User: One aspartate, on an acidic loop of the target, meets several nanobody arginines at once. The target is a DUF2829 domain-containing protein from Bacteroidales.

Target sequence: MTKSEALKAMQEGQKVTHRFFTSHEWMTIENGKILFEDGGTCTISDFFHFRSDSIWENGWELYTNTNNHGNK

Starting nanobody: QVQLQESGGGLVQPGGSLRLSCAASGFTFSDYRMRWYRQAPGEEREFVAFISRRGDRTNYADSVKGRFTISRDNGKNTLYLQMNSLKPEDTAVYFCVARDSVGQNSWGQGTQVTVSS

Predicted starting complex, target first:
Amino acid sequence: MTKSEALKAMQEGQKVTHRFFTSHEWMTIENGKILFEDGGTCTISDFFHFRSDSIWENGWELYTNTNNHGNK
Amino acid sequence: QVQLQESGGGLVQPGGSLRLSCAASGFTFSDYRMRWYRQAPGEEREFVAFISRRGDRTNYADSVKGRFTISRDNGKNTLYLQMNSLKPEDTAVYFCVARDSVGQNSWGQGTQVTVSS
């Protein structure tokens, strides 16, 4: 997915990951801000300010929740 | 600037226990969400455990839940991992990770844990 496609998916409430994310890492958009898998938040602008290299324009994909057998 | 140094790894028999420590310097430790990751030979790095800045929220990979306990002492700038009931599949290099407000990770050098009879 492209960055634009990932942003659209997140604005629709879907979780995304990137090829440079580690396992378990995802993000989405809630209330106009990035929300990470650990509950942290930042602005969309701040997230991409530190990720301006062209590698961040692509390499996005939908995060598929594996069912954790421990039931949260 | 972010400096993380793991210690406490070693060789242990199955069913044994180890406690890992991660000494942090060069940043305000209490402002960072902290994690343990591990990597076995030939494998990708795997999430192990998470702890919030204040230590009031934790999360674990299913493979370690009930056996491992992450904790932190913000007064000593130290992150811990208590590992009980160790299994051969827990054999890996264990990494301390500091995560900033924009989701960037800073990694320690790792400490080897080997579980073998």

How do they fit together?

Expert: That is the target's Asp38, numbering each chain sequentially rather than by an antibody scheme. The binder's Arg33 forms a salt bridge with it, while Arg35 and Arg99 bridge to it and to Glu25 and Glu37. Nearby, the binder's CDR3 loop reaches a partly helical patch around the target's Cys42, Asp46 and Phe50. However believable they seem, all the structures and binding effects here are computed, not measured.

User: What happens with Arg33Phe and Arg35Lys, at those salt-bridging CDR1 positions?

Expert: The variant ranks far worse than the starting design, our baseline, and has no reliable pose. Phenylalanine drops a charge and lysine offers fewer hydrogen bonds, so either could weaken the hold on the acidic patch.

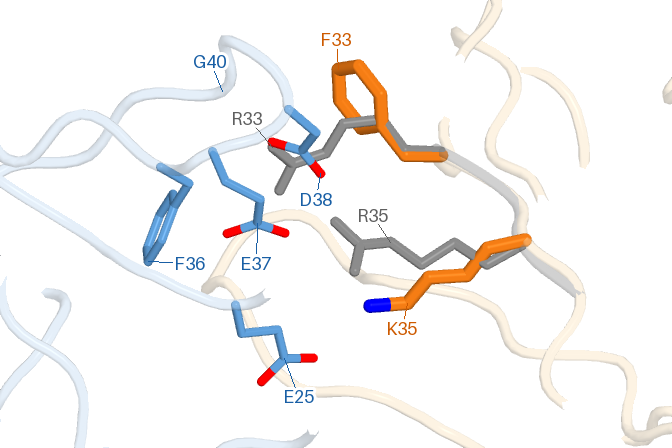
Arg33Phe and Arg35Lys laid onto the baseline pose near the target's Glu25, Glu37 and Asp38, with old side chains gray, new ones orange and target residues blue. Throughout, dashed lines are the polar contacts of just the one model drawn; the text counts only contacts that most of the models share.

User: Val102 in CDR3 rests against the target's Cys42, Asp46 and Phe50, and its backbone hydrogen-bonds to Arg51. What about Val102Met?

Expert: It is predicted to diminish binding. Its placement is uncertain, but a long, flexible side chain may fit less neatly than compact valine.

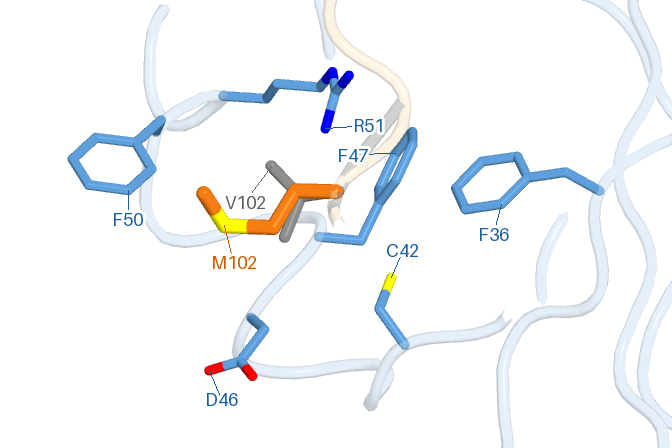
Val102Met near the target's Cys42, Asp46 and Phe50.

User: And Arg99Ala with Gly103Glu? Arg99 bridges the acidic patch, and Gly103's backbone bonds to the target's Arg51.

Expert: That is a large predicted loss, with no dependable pose. Removing a positive charge and adding a negative one both seem ill suited to an acidic surface.

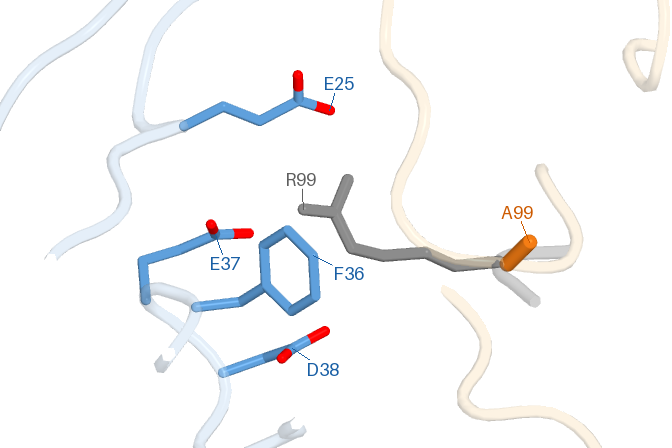
Arg99Ala laid onto the baseline pose by the target's Glu25, Glu37 and Asp38.

User: What of Arg33Tyr, at the Asp38 salt bridge, with Gln104Pro? Gln104 only grazes the target's Phe50 and Arg51.

Expert: The pair comes out far behind in the prediction and finds no settled position. Either substitution could be responsible.

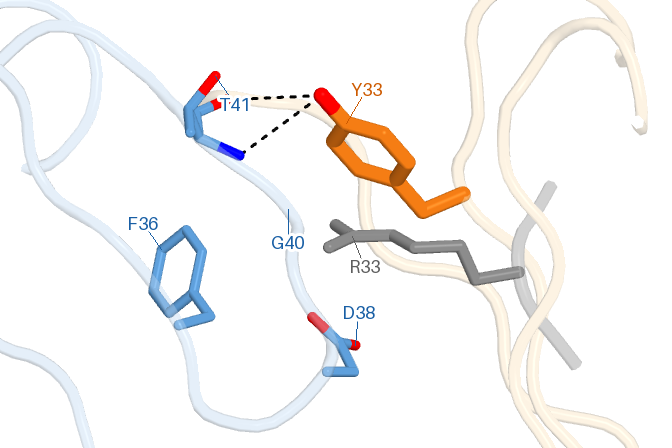
Arg33Tyr near the target's Asp38 and Gly40.

User: And Gln104Pro alone?

Expert: It also ranks far worse, again without a trustworthy pose, so it could account for the previous result by itself. Since glutamine makes so little contact, proline probably distorts the CDR3 backbone.

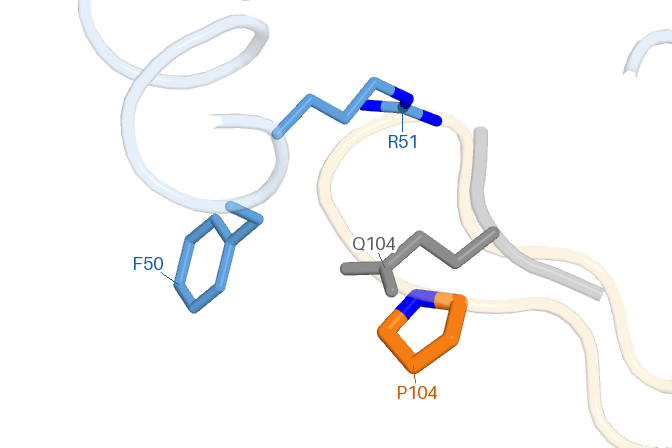
Gln104Pro laid onto the baseline pose beside the target's Phe50 and Arg51.

User: Ser101 brushes the target's Phe36, Thr41 and Cys42, and Asn105 hydrogen-bonds to Glu25. How do Ser101Tyr and Asn105Leu fare?

Expert: Together they are predicted to boost binding, and become the baseline. Tyr101 lies against Cys42 and Asp46 and hydrogen-bonds to the latter, while Leu105 only skims Thr22 and Glu25. Arg99 gains contact with the target's Phe36, Val102 with its Phe47, and Gln104 bonds to its Phe50 backbone. The Arg35 bridge to Glu25 goes, as do hydrogen bonds from the binder's Tyr37 to Ser23 and Gly103 to Arg51. Fuller CDR3 packing may outweigh those losses, though neither substitution is tested alone.

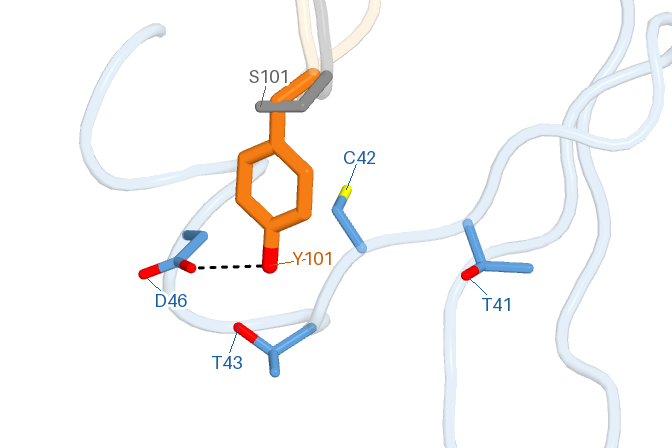
Ser101Tyr by the target's Cys42 and Asp46.

User: What about Asn59Ala and Gly103Ser? Asn59 has no stable contact, and Gly103 now sits lightly against the target's Glu25, Phe36 and Arg51.

Expert: The predicted loss is large and the pose unresolved. Contacts explain little, though the loop may need glycine's flexibility.

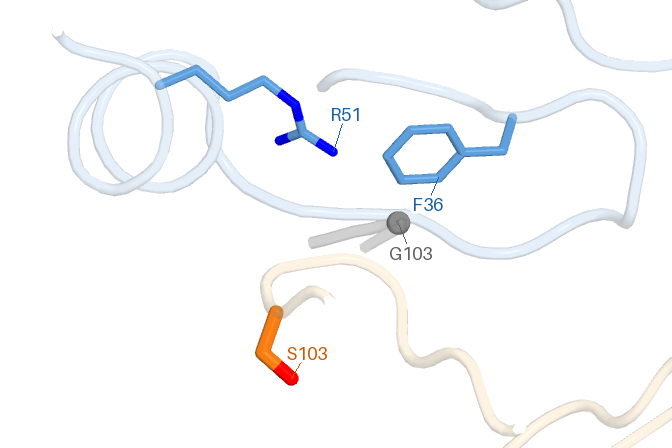
Gly103Ser laid onto the baseline pose near the target's Phe36 and Arg51.

User: Arg99 now touches the target's Phe36 while bridging Glu25, Glu37 and Asp38. What does Arg99His do?

Expert: It is predicted to diminish binding sharply, leaving no reliable pose. Histidine is shorter and mostly neutral, so it probably cannot sustain those salt bridges.

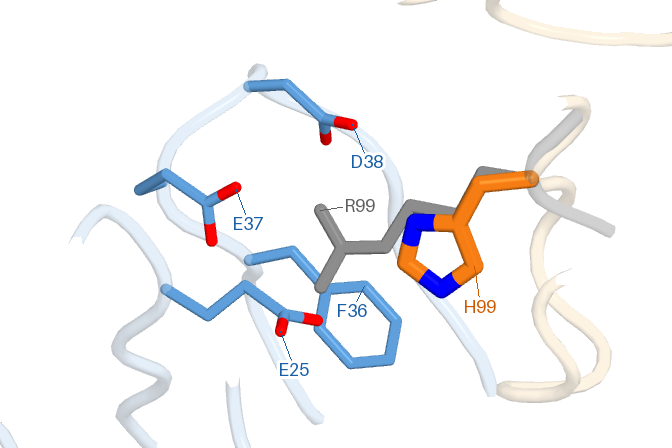
Arg99His laid onto the baseline pose by the target's Glu25, Phe36, Glu37 and Asp38.

User: And Asp56Gln with Asn59Asp, at CDR2 positions lacking steady contacts?

Expert: The variant ranks far worse and cannot be placed with confidence. The contacts do not explain why.

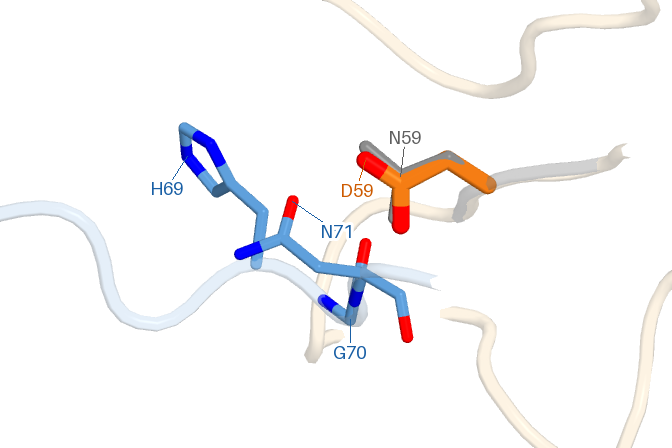
Asn59Asp laid onto the baseline pose, with the target's His69, Gly70 and Asn71.

User: Arg57 hydrogen-bonds to the backbone of the target's Asp38. What about Arg57Glu?

Expert: It comes out behind in the prediction. Glu57 makes no lasting contact, and its negative charge is probably unwelcome beside the acidic loop.

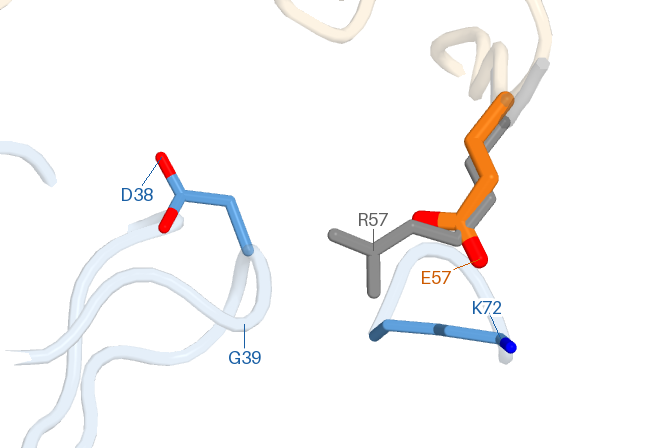
Arg57Glu near the target's Asp38 and Gly39.

User: How about Arg35Asn with Val102Tyr? Arg35 bridges the target's Glu37 and Asp38, and Val102 nestles among its Cys42, Asp46, Phe47 and Phe50.

Expert: They bring a large predicted loss and no dependable pose. Lost charge, crowding by tyrosine, or both could be the cause.

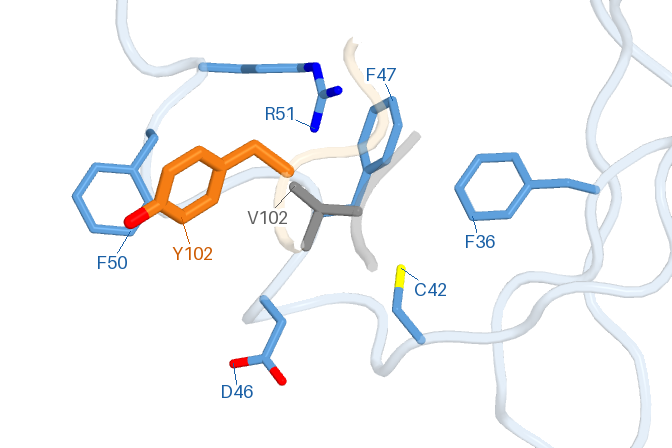
Val102Tyr among the target's Cys42, Asp46, Phe47 and Phe50.

User: Back at the arginine spanning the acidic patch and Phe36, what does Arg99Lys do?

Expert: It ranks better and becomes the baseline. Lys99 gives up Asp38 but keeps Glu25, Glu37 and Phe36. Arg35 regains Glu25, the binder's Tyr37 bonds to the Ser23 backbone again, and Leu105 settles against the target's Thr22. The slimmer cation may leave its neighbours more room.

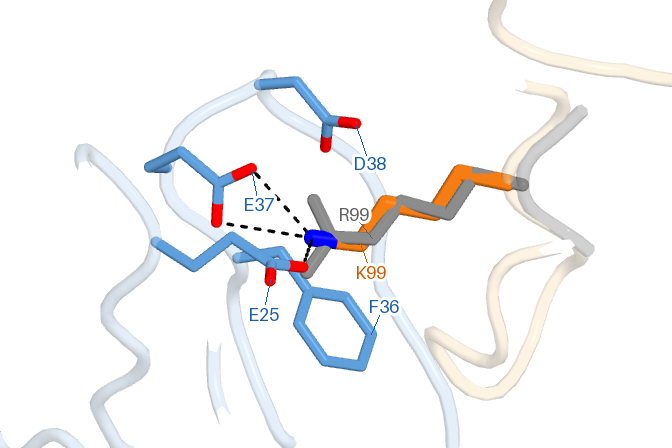
Arg99Lys with the target's Glu25, Phe36, Glu37 and Asp38.

User: And Lys99Gly with Val102Met, replacing that lysine and the valine by the target's helix?

Expert: The variant falls far behind in the prediction, with no clear pose. Methionine was already unfavorable alone, and losing the charge at 99 plausibly adds to that.

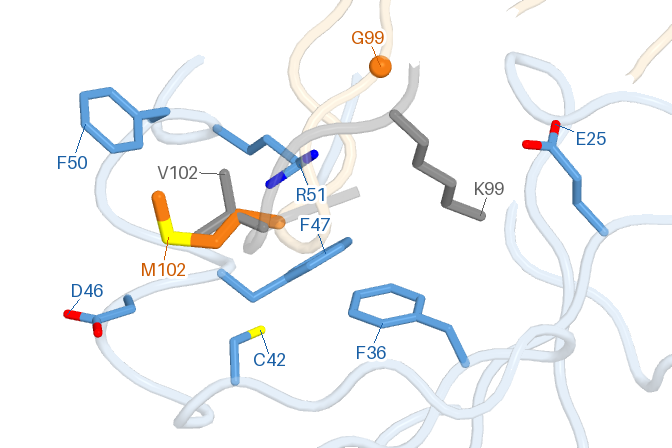
Lys99Gly and Val102Met near the target's Glu25, Phe36, Cys42 and Phe50.

User: What about Val102Leu in that same hydrophobic spot?

Expert: It is predicted to diminish binding. Leu102 keeps Cys42, Asp46, Phe50 and the Arg51 backbone bond but misses the target's Phe47, and Tyr101 no longer packs against Asp46. Even a little extra length seems to disturb the fit.

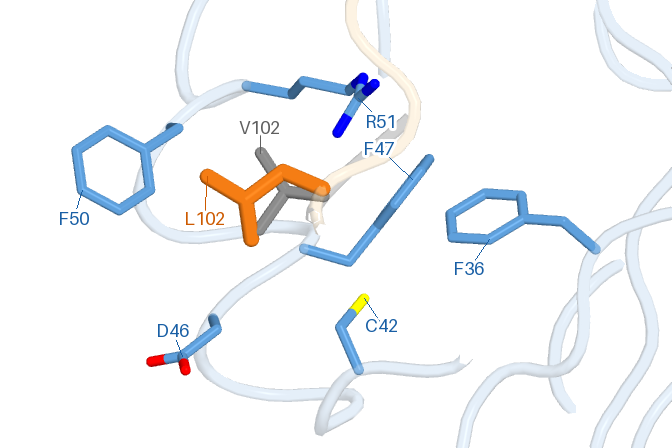
Val102Leu among the target's Cys42, Asp46, Phe47 and Phe50.

User: Arg33 now lies against the target's Asp38 and Gly40, still bridging to Asp38. How does Arg33Lys fare?

Expert: It ranks far worse. Lys33 keeps the salt bridge and adds a bond to the Asp38 backbone, but loses Gly40, and Leu105 slips from Thr22. Charge alone seems insufficient here, and arginine's broad, flat tip may matter.

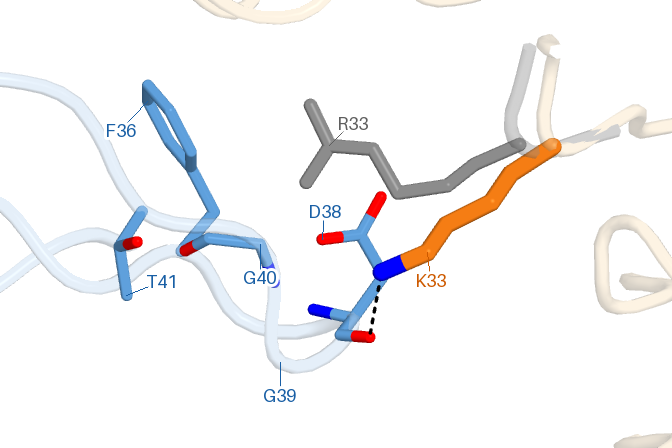
Arg33Lys beside the target's Asp38 and Gly40.

User: What of Arg57Ile, at the Asp38 backbone bond, with Val102Ala against the helix?

Expert: That is a large predicted loss, without a credible pose. Isoleucine's side chain cannot hydrogen-bond and alanine may underfill the space, but their effects are not separated.

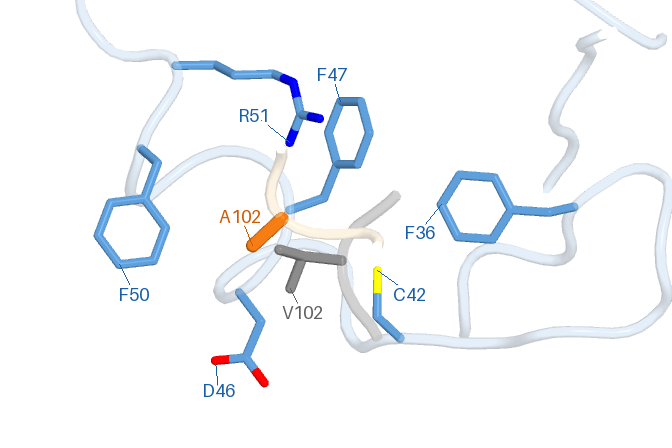
Val102Ala near the target's Cys42, Phe47 and Phe50.

User: The binder's own Phe50 leans on the target's Asp38, as Arg33 does. What happens with Arg33Tyr and Phe50Leu?

Expert: They come out far behind in the prediction. Both still touch Asp38, but position 33 loses its salt bridge and Gly40 contact, and Arg35 loses Glu25. Weaker charge pairing is a likely cause, though leucine may contribute.

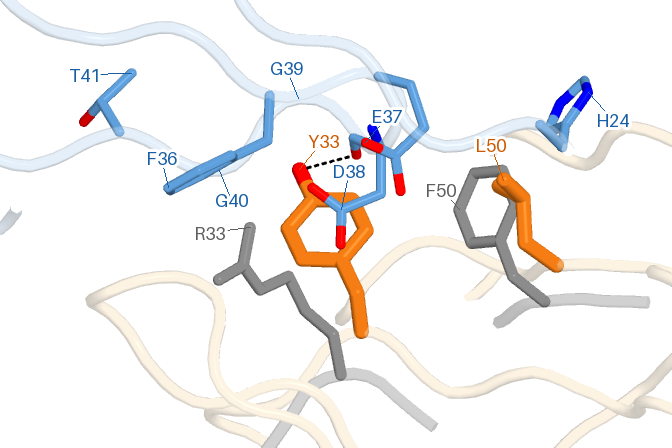
Arg33Tyr and Phe50Leu around the target's Asp38 and Gly40.

User: And Phe50Trp at that Asp38 contact, with Asn59Glu, where asparagine has no steady partner?

Expert: The pair gives a predicted gain and is carried forward. Trp50 stays against Asp38, while Glu59 packs against and hydrogen-bonds to the target's His24, although Arg57 loses its backbone bond. Glutamate's reach or tryptophan's larger ring could explain the gain.

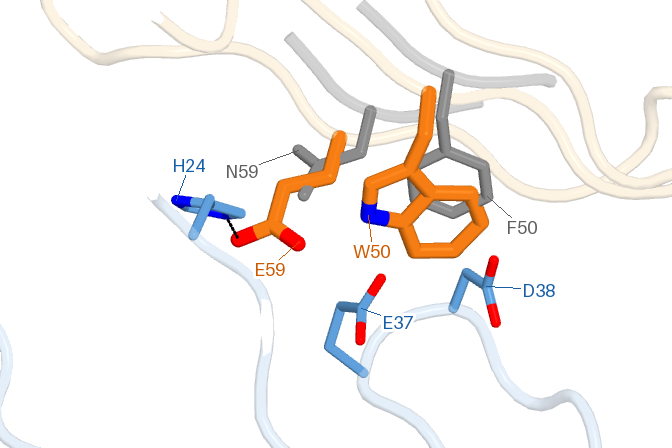
Phe50Trp and Asn59Glu by the target's His24 and Asp38.

User: What about Lys99Asn, where lysine meets the target's Glu25, Glu37 and Phe36?

Expert: It ranks far worse, with no reliable pose. Like histidine, asparagine probably lacks the reach and charge needed.

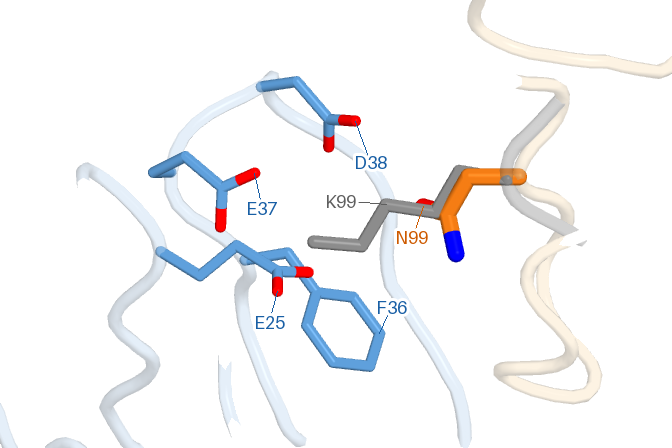
Lys99Asn laid onto the baseline pose by the target's Glu25, Phe36 and Glu37.

User: Which design is best overall, and what does this target want?

Expert: The best carries Phe50Trp, Asn59Glu, Arg99Lys, Ser101Tyr and Asn105Leu. It ranks far better than the start, with a confidently predicted interface.

Final sequence: QVQLQESGGGLVQPGGSLRLSCAASGFTFSDYRMRWYRQAPGEEREFVAWISRRGDRTEYADSVKGRFTISRDNGKNTLYLQMNSLKPEDTAVYFCVAKDYVGQLSWGQGTQVTVSS

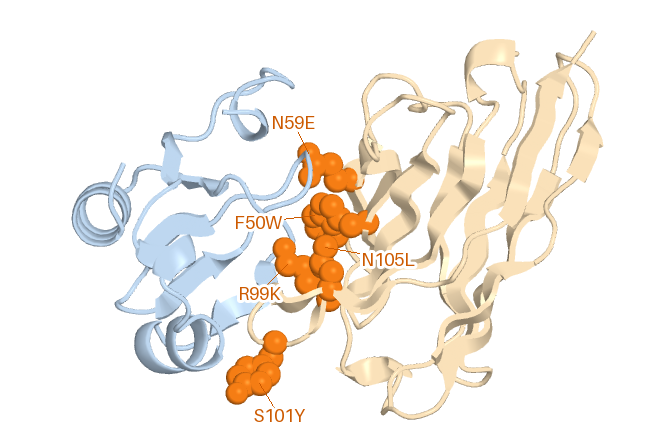
The final complex, with the target pale blue, the binder pale orange and side chains that differ from the start as orange spheres.

The predictions favor long, positive side chains facing the target's Glu25, Glu37 and Asp38: arginine at binder position 33, lysine over arginine at 99, and probably arginine at 35, which is never changed alone. Against the target's Cys42, Asp46, Phe47 and Phe50, they favor compact valine at 102. Tyr101 with Leu105 extends the CDR3 packing, and Trp50 with Glu59 covers Asp38 and His24, each supported only as a pair. The binder's framework Tyr37, Phe47 and Trp107, never varied, hold the target's loop from Thr22 to His24.

The predictions disfavor short or neutral residues at 99, lysine at 33, longer side chains at 102, glutamate at 57 and proline at 104. Gly103 is also safest kept, although the evidence comes only from paired substitutions.